Shaping a minibinder to the strands of a DUF1934 protein

The surface the binder covers is built mostly of beta strands, where a hydrophobic patch of phenylalanine, isoleucine, methionine and tyrosine adjoins polar and charged residues. It belongs to a DUF1934 domain-containing protein from Clostridia. All structures and changes in binding described here are computed by a model, not measured.

Target sequence: MSNKIIIKTKQYDADGNMDTIELKAYGQVIEKNGSIYIKYNQKEEDMEVKNTIKISEDCIKVIKTGSVNSTMTFTKGNKHTNKYATPQGIFLIDTKVNDFKISNGEKKLEVHLDYMIEIQNMFAGRNKMIIKVEK

Starting minibinder, 73 residues: MKKVKLFLIFARYFPKEFRGLMKSFIRKLLEEAEKNKEEYSKEIEELKGKGVSNVPKDVDDLIKELKEALEKR

Folding the sequences together gives this model.
Amino acid sequence: MSNKIIIKTKQYDADGNMDTIELKAYGQVIEKNGSIYIKYNQKEEDMEVKNTIKISEDCIKVIKTGSVNSTMTFTKGNKHTNKYATPQGIFLIDTKVNDFKISNGEKKLEVHLDYMIEIQNMFAGRNKMIIKVEK
Amino acid sequence: MKKVKLFLIFARYFPKEFRGLMKSFIRKLLEEAEKNKEEYSKEIEELKGKGVSNVPKDVDDLIKELKEALEKR
């Protein structure tokens, strides 16, 4: 059985310009030991990435393996520095959460994640991400 | 840091999921390159002399690539 997953991210660059990225996927939602795992795969022409989003009360981890290898950790109050490895190179990405909220119901899961992001200590912005899963 | 080199190393290959964060940098580089072609031509020739890969042929090709990068989604 597969779950419908919609991830919409509003990206704000240093000048305040906004771009939106939307992803629709089918995958699995697994609830185990107080954590929620959202698993889905992305396949584009020459890139294949397996994704796991682990959601705990105080922590969200976005784990990518395959053509991209990365673990991005989101906790309230802490800045995280992560390696984001691609075929073209490794990017150092700093994130700091402004807020996140988790609404886990019987029929749907909704996660809001608002964070500051800085790549290579030079390119700064803000991402407002909404993850919706139909159970 | 030299802006053309930064574009060639990072902005050109930025992951799709973060590409929106690069547009401000690309936009500013384009404006500066159009206004200061001689300065940016010197940077391009310096990078070629250092053996940097995939350096634009000249400043006009750099400007063309920057305009294309801003048009992509």

Round 1 changes binder methionine 1 to lysine, arginine 19 to histidine and methionine 22 to tryptophan. Met1 has no stable partner, while in helix 2 Arg19 grazes target Gln11 and Met22 rests on target Phe123. With these mutations applied, binding is predicted to stay flat. His19 meets target Ile21, but Trp22 loses its hold, so gain and loss may cancel. Only improvements are carried forward, and the start remains the running best.

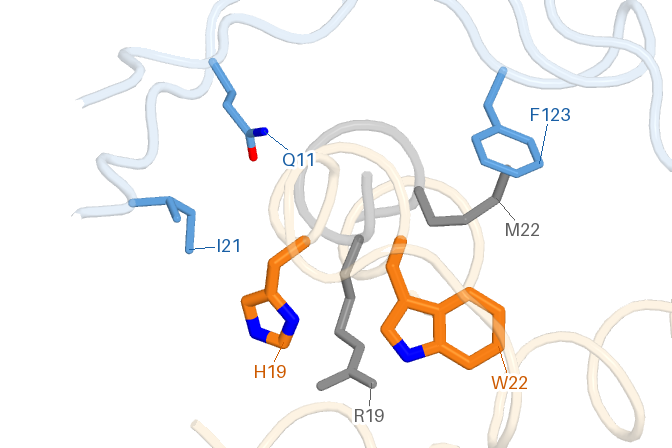
Arginine 19 to histidine and methionine 22 to tryptophan, with old side chains gray, new ones orange, and target Gln11, Ile21 and Phe123 blue. These views use one predicted model apiece and draw its polar contacts as dashes; the description keeps to bonds found in a majority of the models.

Round 2 changes serine 24 to leucine. This helix 2 serine hydrogen-bonds with target Asp13 and Asp15. Per the model, binding moves neither up nor down. The binder shifts and Leu24 lies against Asp13, suggesting that those bonds are dispensable.

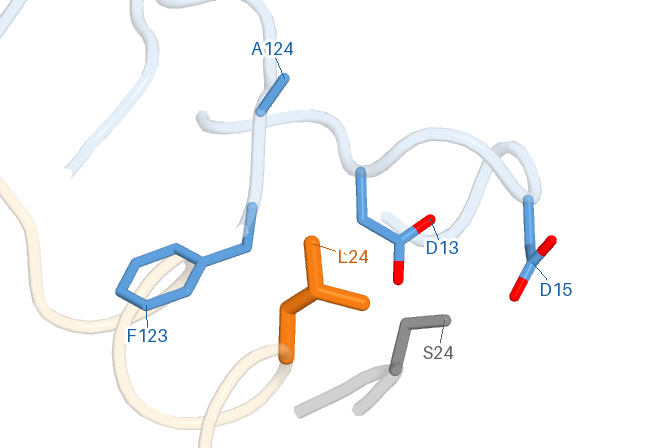
Serine 24 to leucine, beside target Asp13, Asp15 and Phe123.

Round 3 changes phenylalanine 10 to methionine and lysine 23 to serine. Phe10, in helix 1, touches target Phe91, Gln120, Met122 and Phe123, and Lys23 forms a salt bridge with target Asp19. The expected effect is that binding gets neither stronger nor weaker. Met10 keeps only Phe123 and Ser23 skims target Asp13, so neither original side chain seems essential.

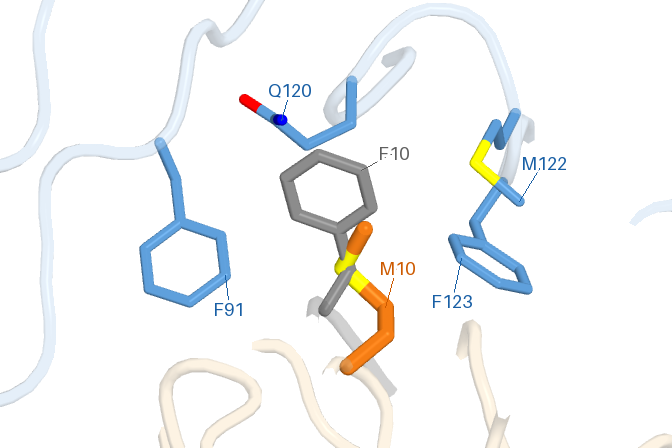
Phenylalanine 10 to methionine, near target Phe91, Met122 and Phe123.

Round 4 changes leucine 6 to tryptophan and leucine 21 to methionine. Leu6, in helix 1, contacts target Met122, and Leu21, in helix 2, contacts target Ile117 and Gly125. The model reports unaltered binding. In a shifted pose, Trp6 adds target Gln120 and Met21 touches target Ile117 and Phe123, plausibly trading one hydrophobic fit for another.

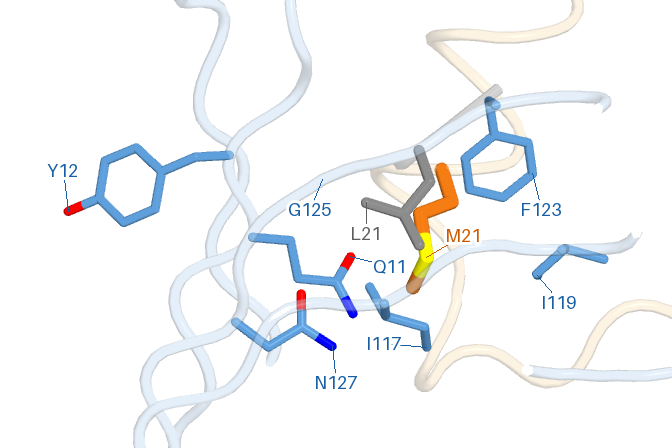
Leucine 21 to methionine, near target Ile117, Phe123 and Gly125.

Round 5 changes lysine 23 to tyrosine, removing the charge paired with target Asp19. With this mutation installed, the design is predicted to be an equivalent binder. Tyr23 only brushes target Asp13 and Asp19, again implying that the salt bridge contributes little.

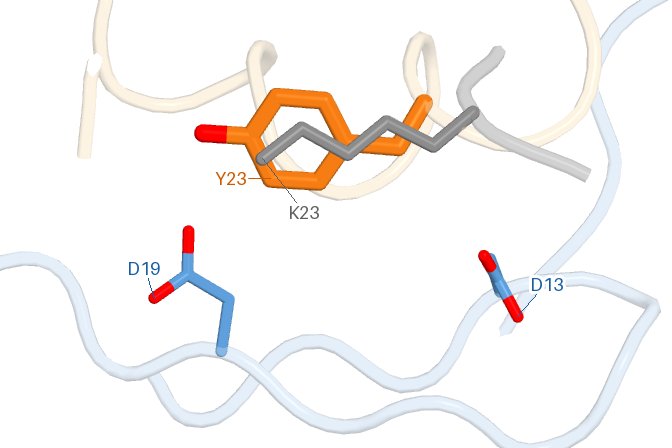
Lysine 23 to tyrosine, beside target Asp13 and Asp19.

Round 6 changes phenylalanine 18 to methionine. The ring, on helix 2, sits among target Met72, Tyr84, Ile93, Ile117 and Ile119. Binding is predicted to go up, and this design becomes the running best. Met18 makes only light contact, but the binder moves, bringing its Ile9 onto target Gln88 and Phe91. The flexible side chain may let helix 1 settle better.

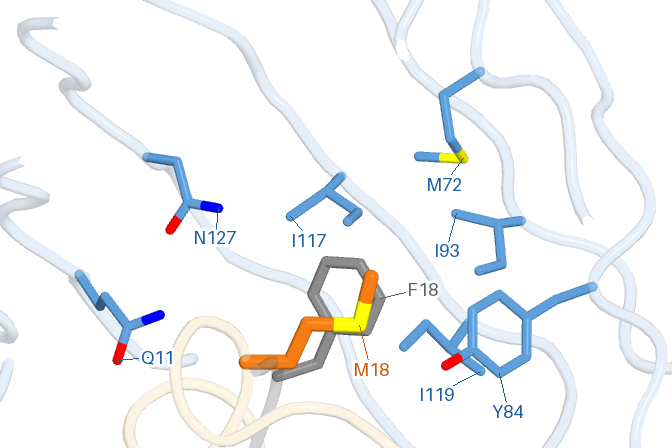
Phenylalanine 18 to methionine, among target Met72, Tyr84, Ile93 and Ile117.

Round 7 changes lysine 5 to glutamine, phenylalanine 10 to methionine and leucine 21 to isoleucine. Lys5 grazes target Gln88, Phe10 touches target Met122, and Leu21 meets target Gln11, Ile117, Phe123 and Gly125. Modelled binding moves upward, and all three are kept. Gln5 still grazes Gln88, Met10 has no lasting contact, and Ile21 retains Gln11 and Phe123. New helix 1 packing against target Thr86, Ile119 and Met122 may explain the gain, though no single mutation can be credited.

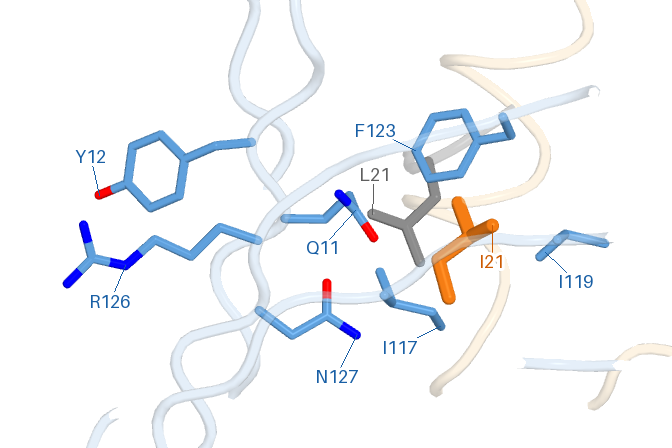
Leucine 21 to isoleucine, near target Gln11, Ile117 and Phe123.

Round 8 changes proline 15 to valine, methionine 18 to phenylalanine and serine 24 to leucine. Pro15, in the loop after helix 1, touches target Met47, Met18 now touches target Tyr84, and Ser24 meets target Asp13 and Phe123. The expected effect is weaker binding. Phe18 and Leu24 both pack more widely, but Val15 disengages and the pose shifts. Added bulk or a looser loop may unseat helix 1.

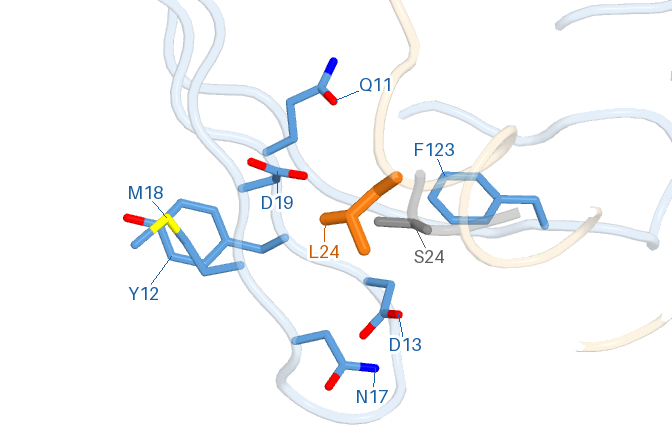
Serine 24 to leucine, near target Gln11, Tyr12, Asp13 and Phe123.

Round 9 changes isoleucine 9 to leucine, where helix 1 lies against target Thr86, Gln88 and Phe91. The model reports impaired binding. Leu9 exchanges Thr86 for target Gly89, and binder Leu6 leaves target Ile119. Because the two side chains are isomers, the branch point probably matters here.

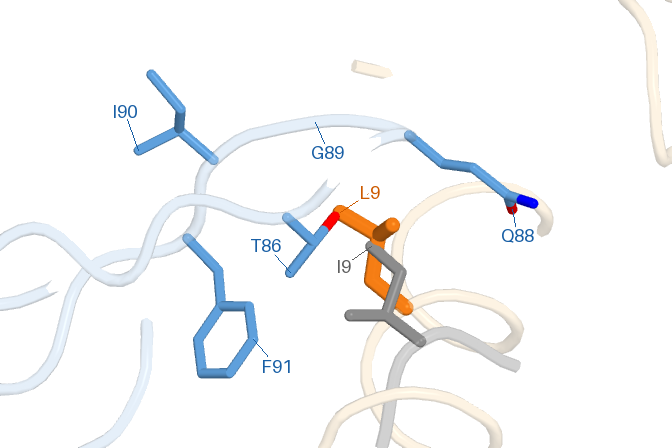
Isoleucine 9 to leucine, beside target Thr86, Gln88, Gly89 and Phe91.

Round 10 changes glutamate 17 to phenylalanine, methionine 18 to tyrosine and arginine 27 to tryptophan, all in helix 2. Glu17 bonds with target Gln42 and Lys64, Met18 touches target Tyr84, and Arg27 pairs with target Asp19. The result is predicted to be an inferior binder. Phe17 makes a backbone hydrogen bond with target Gln11, Tyr18 bonds to Tyr84, and Trp27 finds no partner. The lost salt bridges are a plausible cause, as is the bulk at position 18.

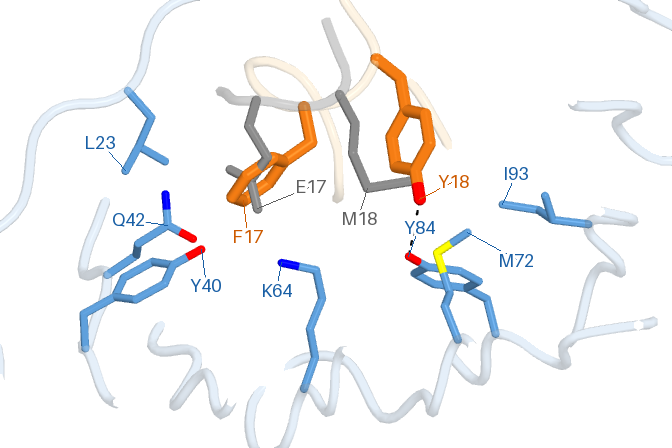
Glutamate 17 to phenylalanine and methionine 18 to tyrosine, near target Gln42, Lys64 and Tyr84.

Round 11 changes serine 24 to asparagine, at its contact with target Asp13 and Phe123. Binding is predicted to go down. Asn24 keeps Asp13 but loses Phe123, perhaps because its polar amide suits the edge of the hydrophobic patch poorly.

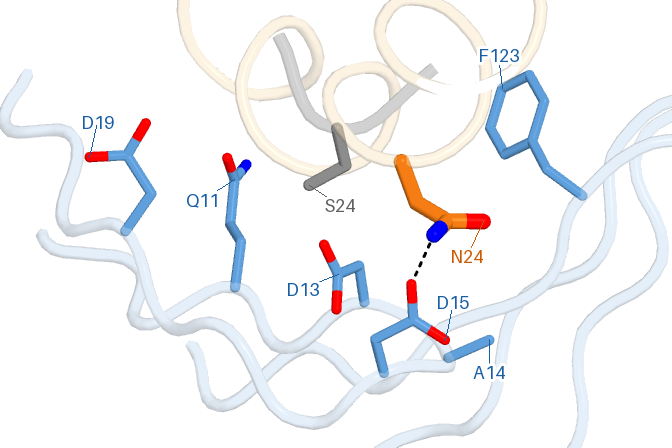
Serine 24 to asparagine, beside target Asp13 and Phe123.

Round 12 changes lysine 2 to asparagine in the binder's opening loop, which skims target Met122. Per the model, binding moves upward, and Asn2 joins the running best. It too only skims Met122. Helix 2 gains packing on target Asn17, Asp19 and Ile21, but the local contacts do not explain the result.

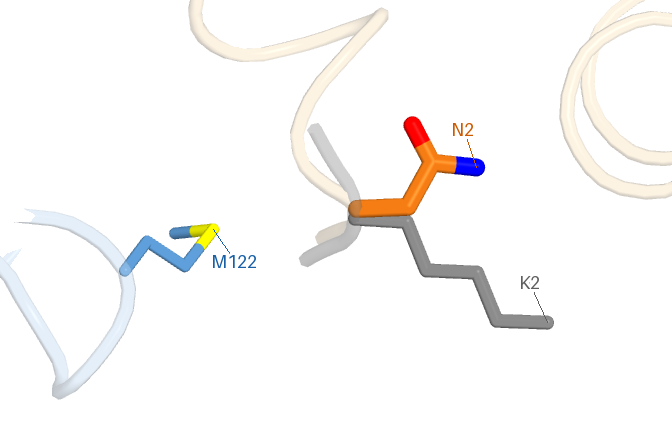
Lysine 2 to asparagine, near target Met122.

Round 13 changes arginine 12 to lysine, lysine 16 to alanine and serine 24 to leucine. Arg12 brushes target Asp46, Met47 and Gln88. Lys16 lies across target Ile21 and Leu23 and bonds with target Glu22 and Glu44, while Ser24 touches target Phe123. Binding is expected to get neither stronger nor weaker. Lys12 and Ala16 make only faint contact, a loss Leu24 may offset by reaching target Tyr12, Asp13 and Asn17.

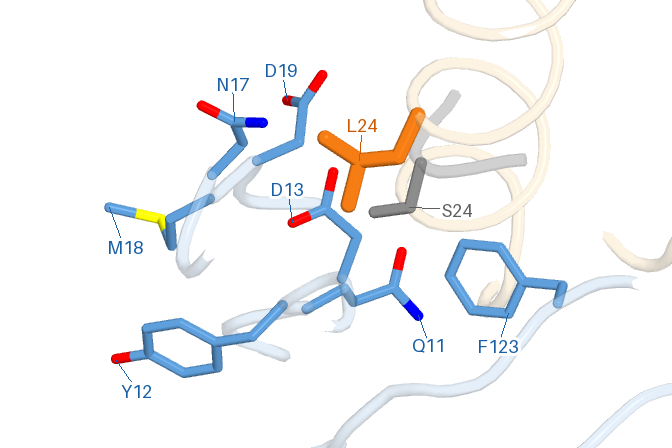
Serine 24 to leucine, near target Tyr12, Asp13, Asn17 and Phe123.

Round 14 changes lysine 16 to serine and isoleucine 21 to tyrosine. Lys16 has the contacts just described, and Ile21 rests on target Gln11, Ile117 and Phe123. The model reports severely impaired binding. Ser16 merely grazes target Gln42, while Tyr21 leaves Ile117 and bonds to target Asn127. The lost reach of lysine and an oversized ring may both contribute.

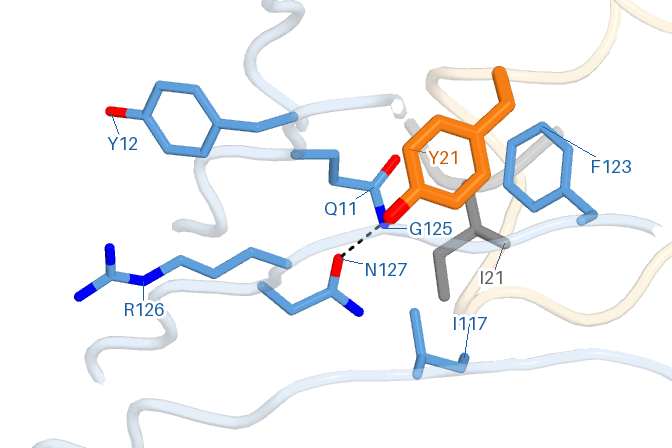
Isoleucine 21 to tyrosine, among target Gln11, Ile117, Phe123 and Asn127.

Round 15 changes tyrosine 40 to phenylalanine and glutamate 65 to glutamine, in binder helices 3 and 4, neither in stable contact with the target. With both installed, the design is predicted to be a superior binder, and both are kept. The new residues also stay off the interface, so any effect is presumably indirect.

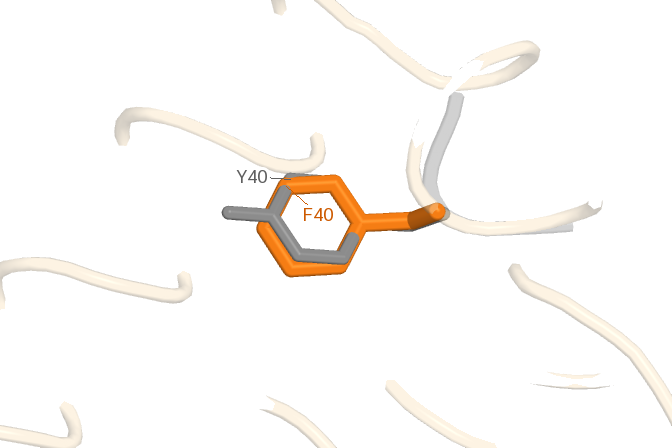
Tyrosine 40 to phenylalanine, with no target residue near enough to draw.

Round 16 changes arginine 12 to lysine, lysine 16 to alanine and glycine 49 to lysine. Arg12 now forms a salt bridge with target Asp46, Lys16 engages target Ile21, Glu22 and Glu44, and Gly49, in helix 3, has no partner. Binding is predicted to go down. Lys12 and Ala16 scarcely reach the target, and Lys49 makes no lasting contact. The lost polar bonds are a likely cause, this time without Leu24 to compensate.

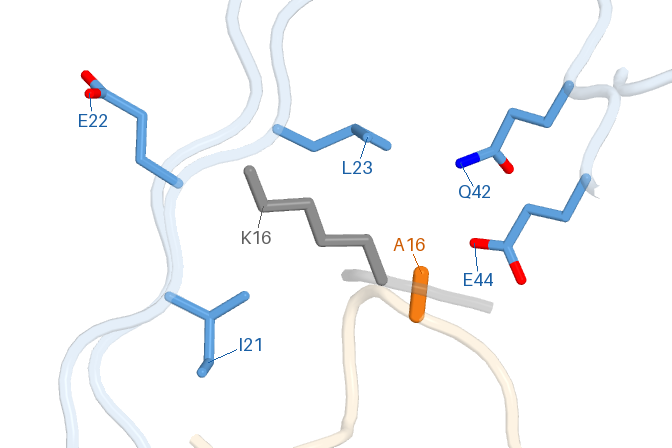
Lysine 16 to alanine, near target Ile21, Glu22 and Glu44.

The best design overall comes from round 15 and is predicted to bind far better than the start. It carries Asn2, Gln5, Met10, Met18, Ile21, Phe40 and Gln65.

Final sequence: MNKVQLFLIMARYFPKEMRGIMKSFIRKLLEEAEKNKEEFSKEIEELKGKGVSNVPKDVDDLIKQLKEALEKR

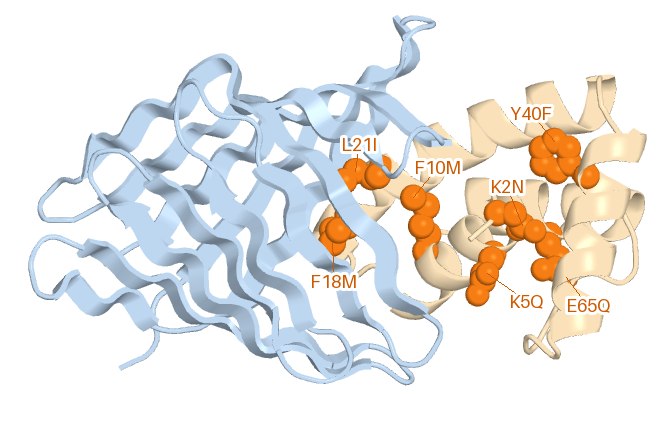
The final complex, with the target pale blue, the binder pale orange and the side chains that differ from the start as orange spheres.

The predictions favor a binder that covers the hydrophobic patch with well-fitted side chains. Binder Leu6, Ile9 and Phe14 gather around target Phe91, binder Tyr13 lies along target Thr86 to Gln88, and binder Ile21 and Phe25 meet target Phe123. Single mutations support isoleucine over leucine at binder position 9, methionine over phenylalanine at 18 and, for unclear reasons, asparagine at 2. Position 24 accepts serine, and sometimes leucine, but disfavors asparagine.

On the polar surface, the predictions favor binder Arg12, Glu17 and Arg27 opposite target Asp46, Lys64 and Asp19, with a long lysine at binder position 16. They argue against shortening that lysine without compensation, or placing aromatic rings at binder positions 17, 21 and 27, although these warnings rest on mutations made in combination.